# Reshaping a Nanobody Against an Hpt Domain Protein

The starting design is a 124-residue nanobody directed at a largely helical target, an Hpt domain-containing protein from Sunxiuqinia elliptica. Nothing here is measured: both the structures and the binding outcomes are computed predictions.

Target sequence: MSNKKNITSYSLKTVRAFAQDDEQSLRLILQSFVSSSQENLQRLKHDLKEGDSDELAELAHKMLAMFRQLEADEIVQLLKQLEEKNTPFEQREARAQQVIPLIEQLLQEIKTSYQLH

Starting nanobody: QVQLVESGGGLVQAGGSLRLSCAASRRLSVNNYLAWFRQAPGKEREFVAKISSTGDSTTYGDSVKGRFTISRDNAEYLVYLQMDSLKPEDTAVYYCAALLIPPNRGIREVEFYWGQGTQVTVSS

The two are predicted to dock like this:
């Protein structure tokens, strides 16, 4: 059995448990997640550009809650590193540059799979 | 932020009953789901029951249907799980959970909250 290679790994198990096979509920939850994550991604890019170290860490902390529920382990680990205020900003900047395309890829996959905006 | 605190767990004989409570630290937003999940040792977390924000819609996991009843008291920010006809296989840590979906105005985050859990042990 070959190993499946996933660049942006995630699971909808928790979201589906709340939706309980109600397609309308599932789409509502996913659309809300996509919309809030797109906004948070723009805020992340802004904080990175402005060098706002504390704001960057607080935003990363905020984003962690939902990505943990999606079991997006690679994104979660990078956000945890970005959240660490005692780490020099340059190191957190490097982690932000790594995590942004992963989040964009995950959001695009969800949007395509569920025909969201 | 919302804190969810479960209570009412304990040791009970098979065939007995327990009532779990979950208190939310503040009023929840209009669009929310409140649910109970459970996790037995060595098993994955399992859906038990959920209730809509108005209380009009309830859903149960197959293993508890007919034995468990979920209800809510929005004035007191409480959710209950009445567990009747308990079996040893109901032994687990029971978690209260909330999913908050923000309204259309402004951009706000979808939020998941989990309680710390309450142990239910059903002896044979």
């Amino acid at each position: 059995m070959s190993n499946k290679k996933n660049i942006t790994s995630y699971s909808l198990k928790t979201v589906r448990a709340f939706a309980q096979d109600d397609e309308q509920s599932l789409r509502l939850i996913l659309q809300s997640f996509v919309s809030s994550s797109q906004e948070n991604l723009q805020r992340l890019k802004h904080d990175l550009k402005e060098g706002d170290s504390d704001e960057l860490a607080e935003l990363a902390h905020k984003m962690l809650a939902m990505f943990r529920q999606l079991e997006a382990d690679e994104i979660v680990q990078l956000l945890k590193q970005l959240e660490e205020k005692n780490t020099p900003f340059e190191q957190r900047e490097a982690r932000a540059q790594q995590v942004i395309p992963l989040i964009e890829q995950l959001l695009q996959e969800i949007k395509t799979s569920y025909q969201l905006h | 932020q919302v804190q969810l605190v479960e209570s009412g767990g304990g040791l009970v004989q098979a065939g007995g009953s327990l009532r779990l409570s979950c208190a939310a630290s503040r009023r929840l937003s209009v669009n929310n789901y409140l649910a109970w999940f459970r996790q037995a040792p060595g098993k994955e977390r399992e859906f038990v029951a959920k209730i809509s924000s108005t209380g009009d819609s309830t859903t149960y996991g197959d293993s508890v249907k007919g034995r468990f009843t979920i209800s809510r008291d929005n004035a007191e920010y409480l959710v209950y799980l009445q567990m009747d006809s308990l079996k040893p296989e109901d032994t687990a840590v029971y978690y209260c959970a909330a999913l908050l979906i923000p309204p259309n105005r402004g951009i706000r985050e979808v939020e998941f909250y989990w309680g710390q859990g309450t142990q239910v042990t059903v002896s044979s």

Numbering runs sequentially along each chain, without an antibody numbering scheme.

The nanobody surrounds the target's Phe18 with Tyr33, Ala35, Phe37, Lys50, Leu99 and Phe112. Its CDR3 loop also lies against target Leu28, Ile29, Ser32 and Met66. Two salt bridges join the chains, binder Glu44 to target Lys13 and binder Glu109 to target Lys62. Each trial alters the working design, meaning the best nanobody so far.

## Trial 1

Q: Does the Ile107Lys and Phe112Tyr variant outperform the starting design?

A: No, it is predicted to underperform badly, with no reliable binding pose. In CDR3, Ile107 has no lasting target contact, while Phe112 rests against target Thr14, Phe18, Met66 and Gln69. Tyrosine's hydroxyl may fit poorly in that partly greasy site, though the lysine could also be responsible.

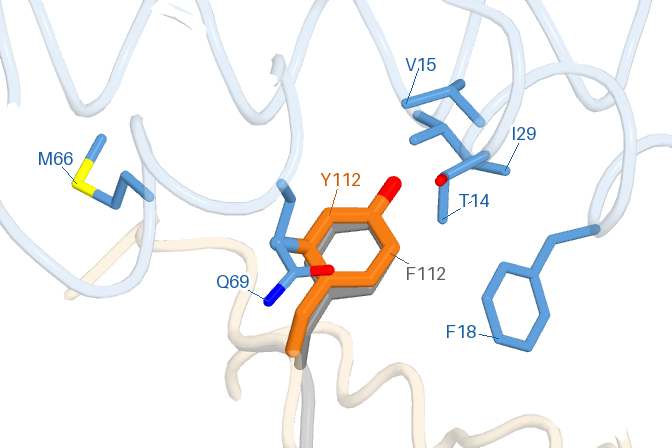
Phe112Tyr near target Phe18, Met66 and Gln69, with the old side chain gray, the new one orange and target residues blue. In every panel, a dashed line is a polar contact in that particular model; only those that persist from model to model count as bonds in the text.

## Trial 2

Q: Any binding benefit from Leu99Arg with Ile101Leu?

A: None. The pair is a large predicted liability, and no convincing complex forms. In the working design's CDR3, Leu99 touches target Phe18 and Ile29, and Ile101 touches target Leu28 and Ile29. Burying arginine's charge in this hydrophobic patch seems a likelier problem than the milder swap at 101.

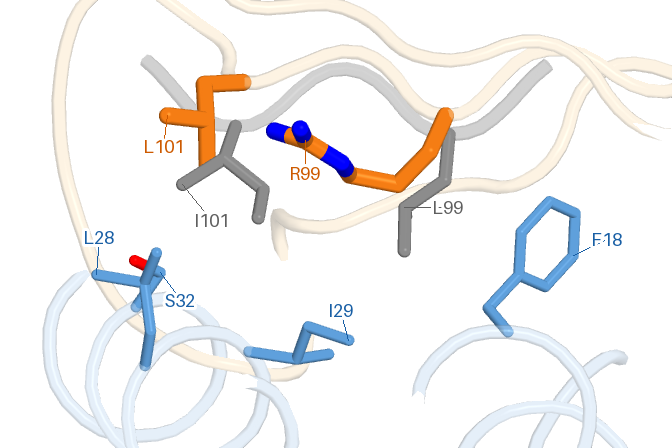
Leu99Arg and Ile101Leu, overlaid on the earlier pose, near target Phe18, Leu28 and Ile29.

## Trial 3

Q: May I ask whether Tyr33Ile, Thr59Ile, Glu109Asp and Phe112Asn are bad news for binding?

A: Yes, the prediction is very bad news, with no dependable pose. All four original residues touch the target: Tyr33 at Phe18 and Ser25, Thr59 at Gln20, Glu109 at Lys62 and Phe112 around Phe18. Asparagine gives up a broad nonpolar ring, and aspartate shortens the reach for a salt bridge, but no single cause stands out.

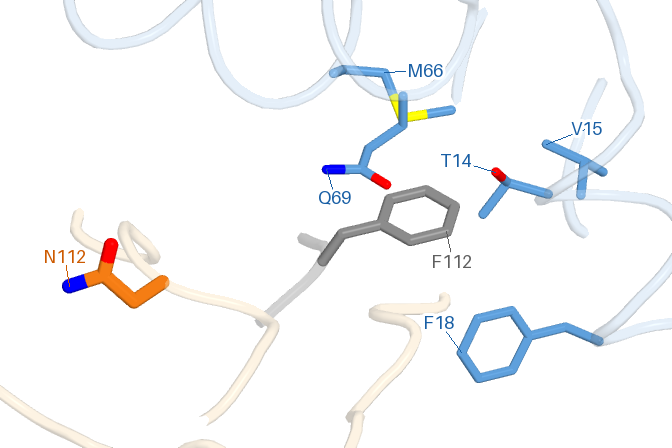
Phe112Asn, overlaid on the earlier pose, near target Phe18, Met66 and Gln69.

## Trial 4

Q: Does the Ser52Lys and Glu111Tyr variant outperform the working design?

A: Yes, it outperforms in the prediction, and both changes stay. Ser52 in CDR2 has no regular partner, whereas lysine just reaches target Asp22, an opposite charge. Neither residue at CDR3 position 111 holds a contact. Meanwhile, binder Ile107 settles against target Ser35 and Ser36, and binder Glu109 loses its hydrogen bond to target Asn40. The gain may reflect charge attraction, the loop's adjustment or both.

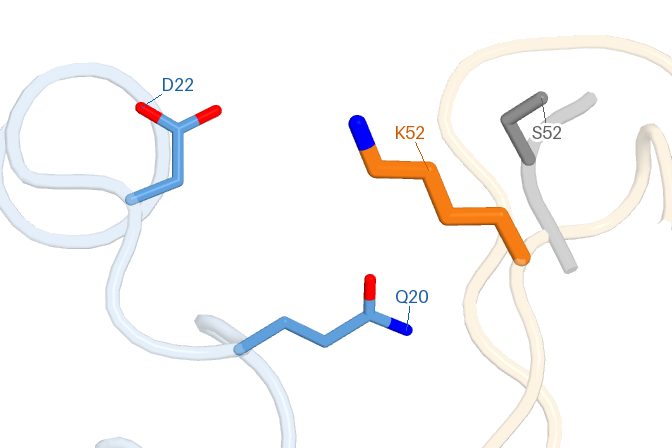
Ser52Lys near target Gln20 and Asp22.

## Trial 5

Q: Any binding benefit from Ser57Pro with Leu99Lys?

A: None. Predicted binding falls sharply, and the pose becomes uncertain. Ser57 in CDR2 has no stable contact to lose, although proline could distort its loop. Lysine, like the earlier arginine, brings a charge to where leucine meets target Phe18 and Ile29, a plausible cause shared by both results.

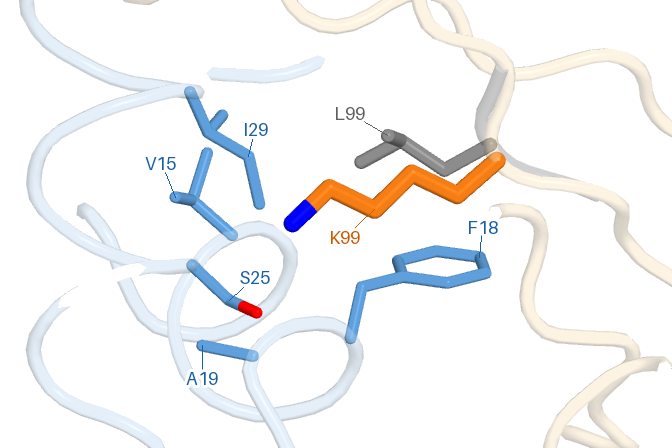
Leu99Lys, overlaid on the earlier pose, near target Phe18 and Ile29.

## Trial 6

Q: Are Ala35Gly and Leu99Val bad news for binding?

A: Yes, they are predicted to weaken it. Valine keeps leucine's contacts with target Phe18 and Ile29. In CDR1, however, glycine lacks the methyl group that Ala35 sets against Phe18, and that contact disappears. A small gap beside the ring is the more visible explanation.

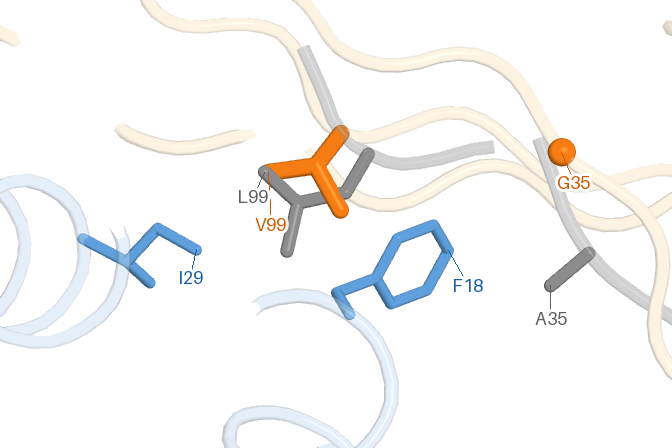
Leu99Val and Ala35Gly near target Phe18 and Ile29.

## Trial 7

Q: Does the Ala98Lys and Glu109Tyr variant outperform the working design?

A: No, its modelled binding is far poorer, without a credible pose. Ala98 in CDR3 only grazes target Phe18, and a long, charged lysine may not fit there. Tyrosine also cannot replace Glu109's salt bridge to target Lys62. Either change could account for the loss.

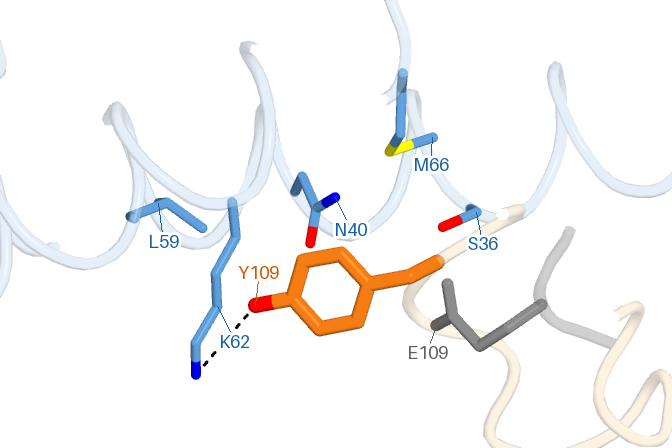
Glu109Tyr near target Ser36, Asn40 and Lys62.

## Trial 8

Q: Any binding benefit from Ser57Gln with Ile107Leu?

A: None, the pair is a predicted liability. Position 57 stays clear of the target with either side chain. Ile107 now lies against target Ser35, Ser36 and Glu39, and leucine keeps none of these contacts. The two are equally large but branch differently, so shape may matter along this helix.

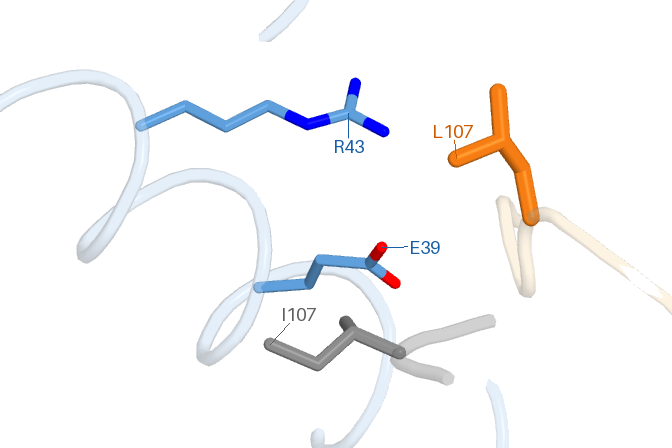
Ile107Leu, with the old binder overlaid on the new pose, near target Glu39 and Arg43.

## Trial 9

Q: Would Leu99Ile, Ile101Arg, Ile107Arg and Phe112Tyr be bad news for binding?

A: Yes, very bad news computationally, as no trustworthy pose emerges. The arginines replace isoleucines that touch the target, at Leu28 and Ile29 for position 101 and along Ser35, Ser36 and Glu39 for 107. The other changes alter two neighbors of target Phe18. Charge in place of nonpolar packing is one suspect among several.

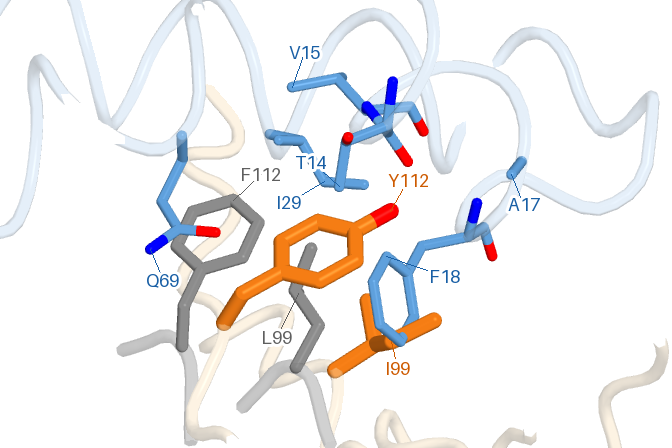
Phe112Tyr and Leu99Ile, overlaid on the earlier pose, near target Phe18, Ile29 and Gln69.

## Trial 10

Q: Does a variant with Tyr33Ile, Ser53Thr, Pro103Arg and Asn104Arg outperform the working design?

A: Yes, by a wide predicted margin, and all four carry forward. Ile33 in CDR1 keeps tyrosine's contact with target Phe18 but drops its hydrogen bond to target Ser25. Positions 53, 103 and 104 have no persistent contacts before or after. In the framework, Trp114 gains target Phe18 while Phe47 leaves target Ala17. Better seating around Phe18 is possible, but the contacts do not explain so large a gain.

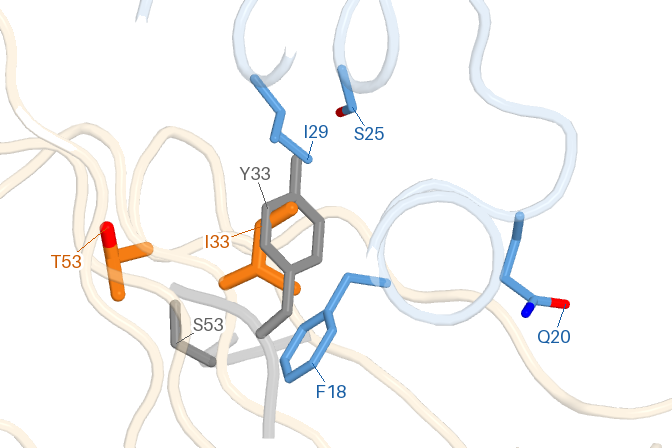
Tyr33Ile and Ser53Thr near target Phe18, Gln20 and Ser25.

## Trial 11

Q: Any binding benefit from Lys52Glu, Ala98Val, Arg108Glu and Tyr111Glu?

A: None. Together they are a severe predicted liability. Lys52 by now forms a salt bridge with target Asp22, and glutamate puts a like charge there instead, despite hydrogen bonding to target Ser25. Glu108 trades arginine's contact with target Ser32 for a glancing one with Ser36. Glu111 loses tyrosine's faint touch on target Lys62, and position 98 still only brushes target Phe18. Repulsion from Asp22 probably contributes.

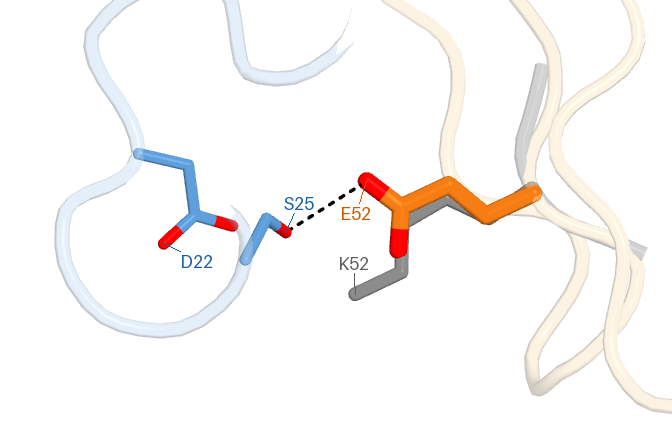
Lys52Glu near target Asp22 and Ser25.

## Trial 12

Q: Are Ala35Val and Tyr111Phe bad news for binding?

A: No, the prediction is neither good nor bad, so the working design stays. Valine meets target Phe18 as alanine does, suggesting room for a slightly larger nonpolar group. Phe111 gives up the marginal contact with target Lys62, and binder Thr59 leaves target Gln20, with little net effect.

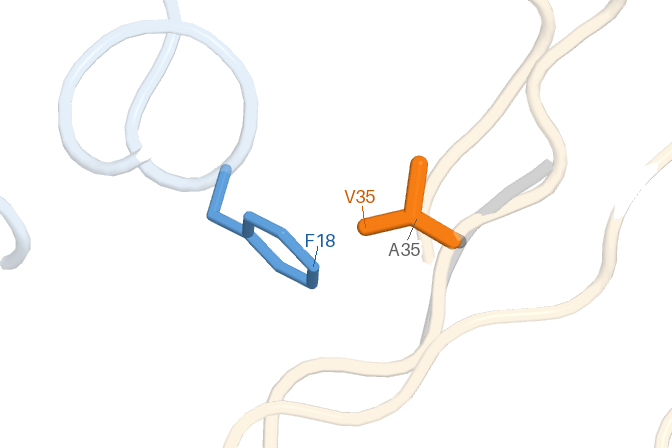
Ala35Val beside target Phe18.

## Trial 13

Q: Does the Asn31Leu and Leu99Val variant outperform the working design?

A: Yes, it is predicted to outperform, and both changes are kept. Position 31 in CDR1 makes no steady contact either way. Val99 preserves the packing on target Phe18 and Ile29, while binder Ile101 loses Ile29, so the contacts leave the gain unexplained. Valine's presence here does strengthen the suspicion that glycine caused the drop in trial 6.

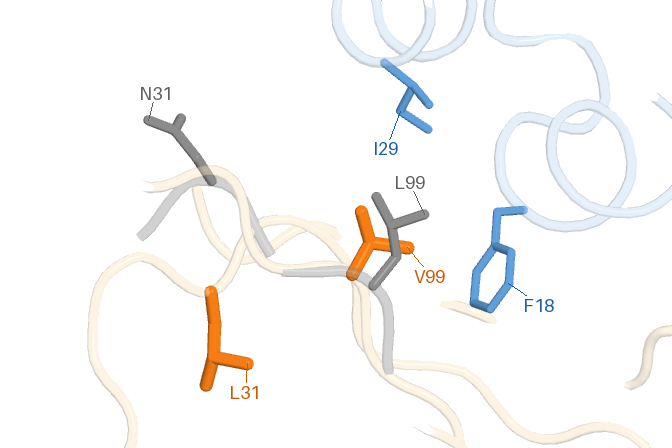
Leu99Val and Asn31Leu, with target Phe18 and Ile29.

## Trial 14

Q: Any binding benefit from Ile33Asn, Lys50Phe, Val99Trp and Phe112Met?

A: None. Expected binding is much weaker, and no clear pose remains. All four positions border target Phe18. Phenylalanine cannot make Lys50's hydrogen bonds to the backbone of target Phe18 and Ala19. Asparagine adds polarity, tryptophan adds bulk and methionine removes a ring, any of which might spoil the pocket.

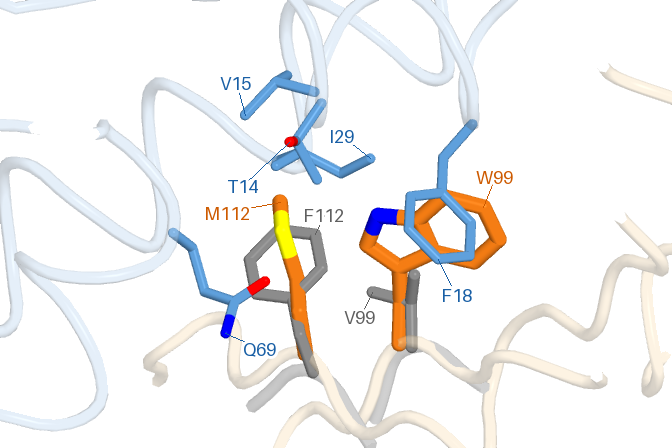
Phe112Met and Val99Trp, overlaid on the earlier pose, near target Phe18, Ile29 and Gln69.

## Trial 15

Q: Do Ile107Leu and Val110Thr spell bad news for binding?

A: Yes, the predicted drop is large. Leu107 only skims target Glu39, where isoleucine packs against both Ser35 and Glu39. Thr110 hydrogen bonds to target Ser32 but loses valine's contact with target Phe33. Nearby, binder Arg108 lets go of target Leu28 and Ser32, while binder Glu109 regains target Asn40. The new hydrogen bonds apparently cannot repay the lost packing.

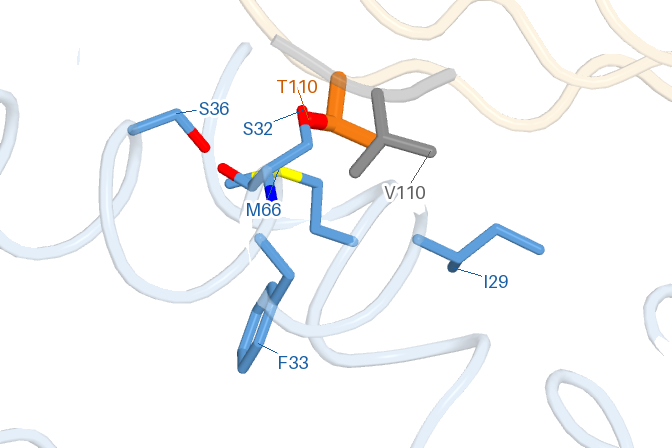
Val110Thr near target Ser32, Phe33 and Met66.

## Trial 16

Q: Does a variant with Asn32Phe, Ala35Tyr, Val110Phe and Phe112Tyr outperform the working design?

A: No, it falls far short in the prediction and finds no reliable pose. Every side chain grows. Binder Asn32 only brushes target Leu28, but Ala35 and Phe112 already press on target Phe18, and Val110 on target Ser32 and Phe33. Crowding is a reasonable guess.

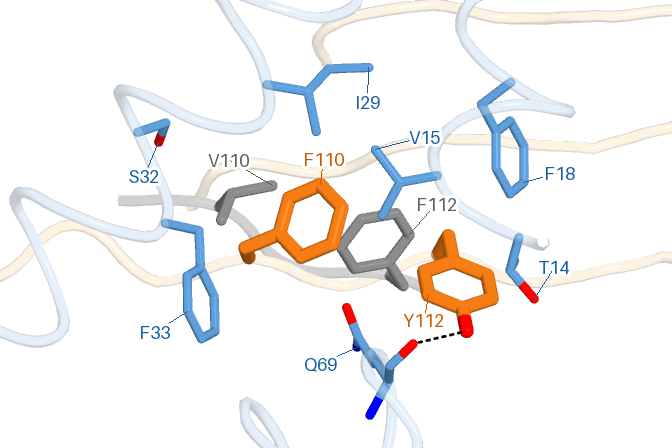
Phe112Tyr and Val110Phe near target Phe18, Ser32, Phe33 and Gln69.

## The final design

The best design comes from trial 13 and is predicted to bind far better than the start, with a confidently modelled interface. It carries Asn31Leu, Tyr33Ile, Ser52Lys, Ser53Thr, Leu99Val, Pro103Arg, Asn104Arg and Glu111Tyr.

Final nanobody: QVQLVESGGGLVQAGGSLRLSCAASRRLSVLNILAWFRQAPGKEREFVAKIKTTGDSTTYGDSVKGRFTISRDNAEYLVYLQMDSLKPEDTAVYYCAAVLIPRRRGIREVYFYWGQGTQVTVSS

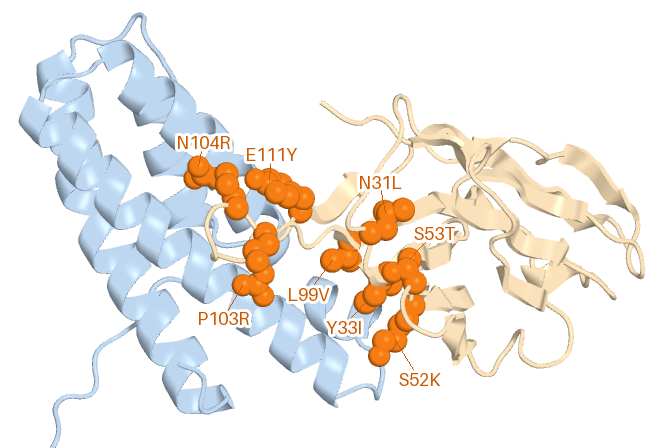
The final complex, with the target pale blue, the binder pale orange and side chains that differ from the start as orange spheres.

## What this target wants

The predictions favor a snug, nonpolar pocket around target Phe18, built from binder Ile33, Ala35, Phe37, Ala97, Val99, Phe112 and Trp114. Alanine or valine suits position 35, and leucine or valine suits 99. Every variant replacing Phe112 loses its pose, although always alongside other changes.

Along the target's helix, they favor branched hydrophobic side chains: binder Ile101 on Leu28, Ile107 on Ser35 and Glu39, and Val110 on Ser32 and Phe33.

Around that core, they favor matched charges, pairing binder Glu44, Lys52 and Glu109 with target Lys13, Asp22 and Lys62 respectively. Binder Lys50 hydrogen bonds to the target's backbone, and Trp114 to its Gln69. Binder Arg104 ends up near the like charges of target Arg43 and Lys62, so its own value is uncertain.

Since changes always come in groups, the cautions are inferences. The predictions argue against charge at binder position 99, glycine at 35, large rings at 35, 99 or 110, leucine at 107, threonine at 110 and an acid facing target Asp22.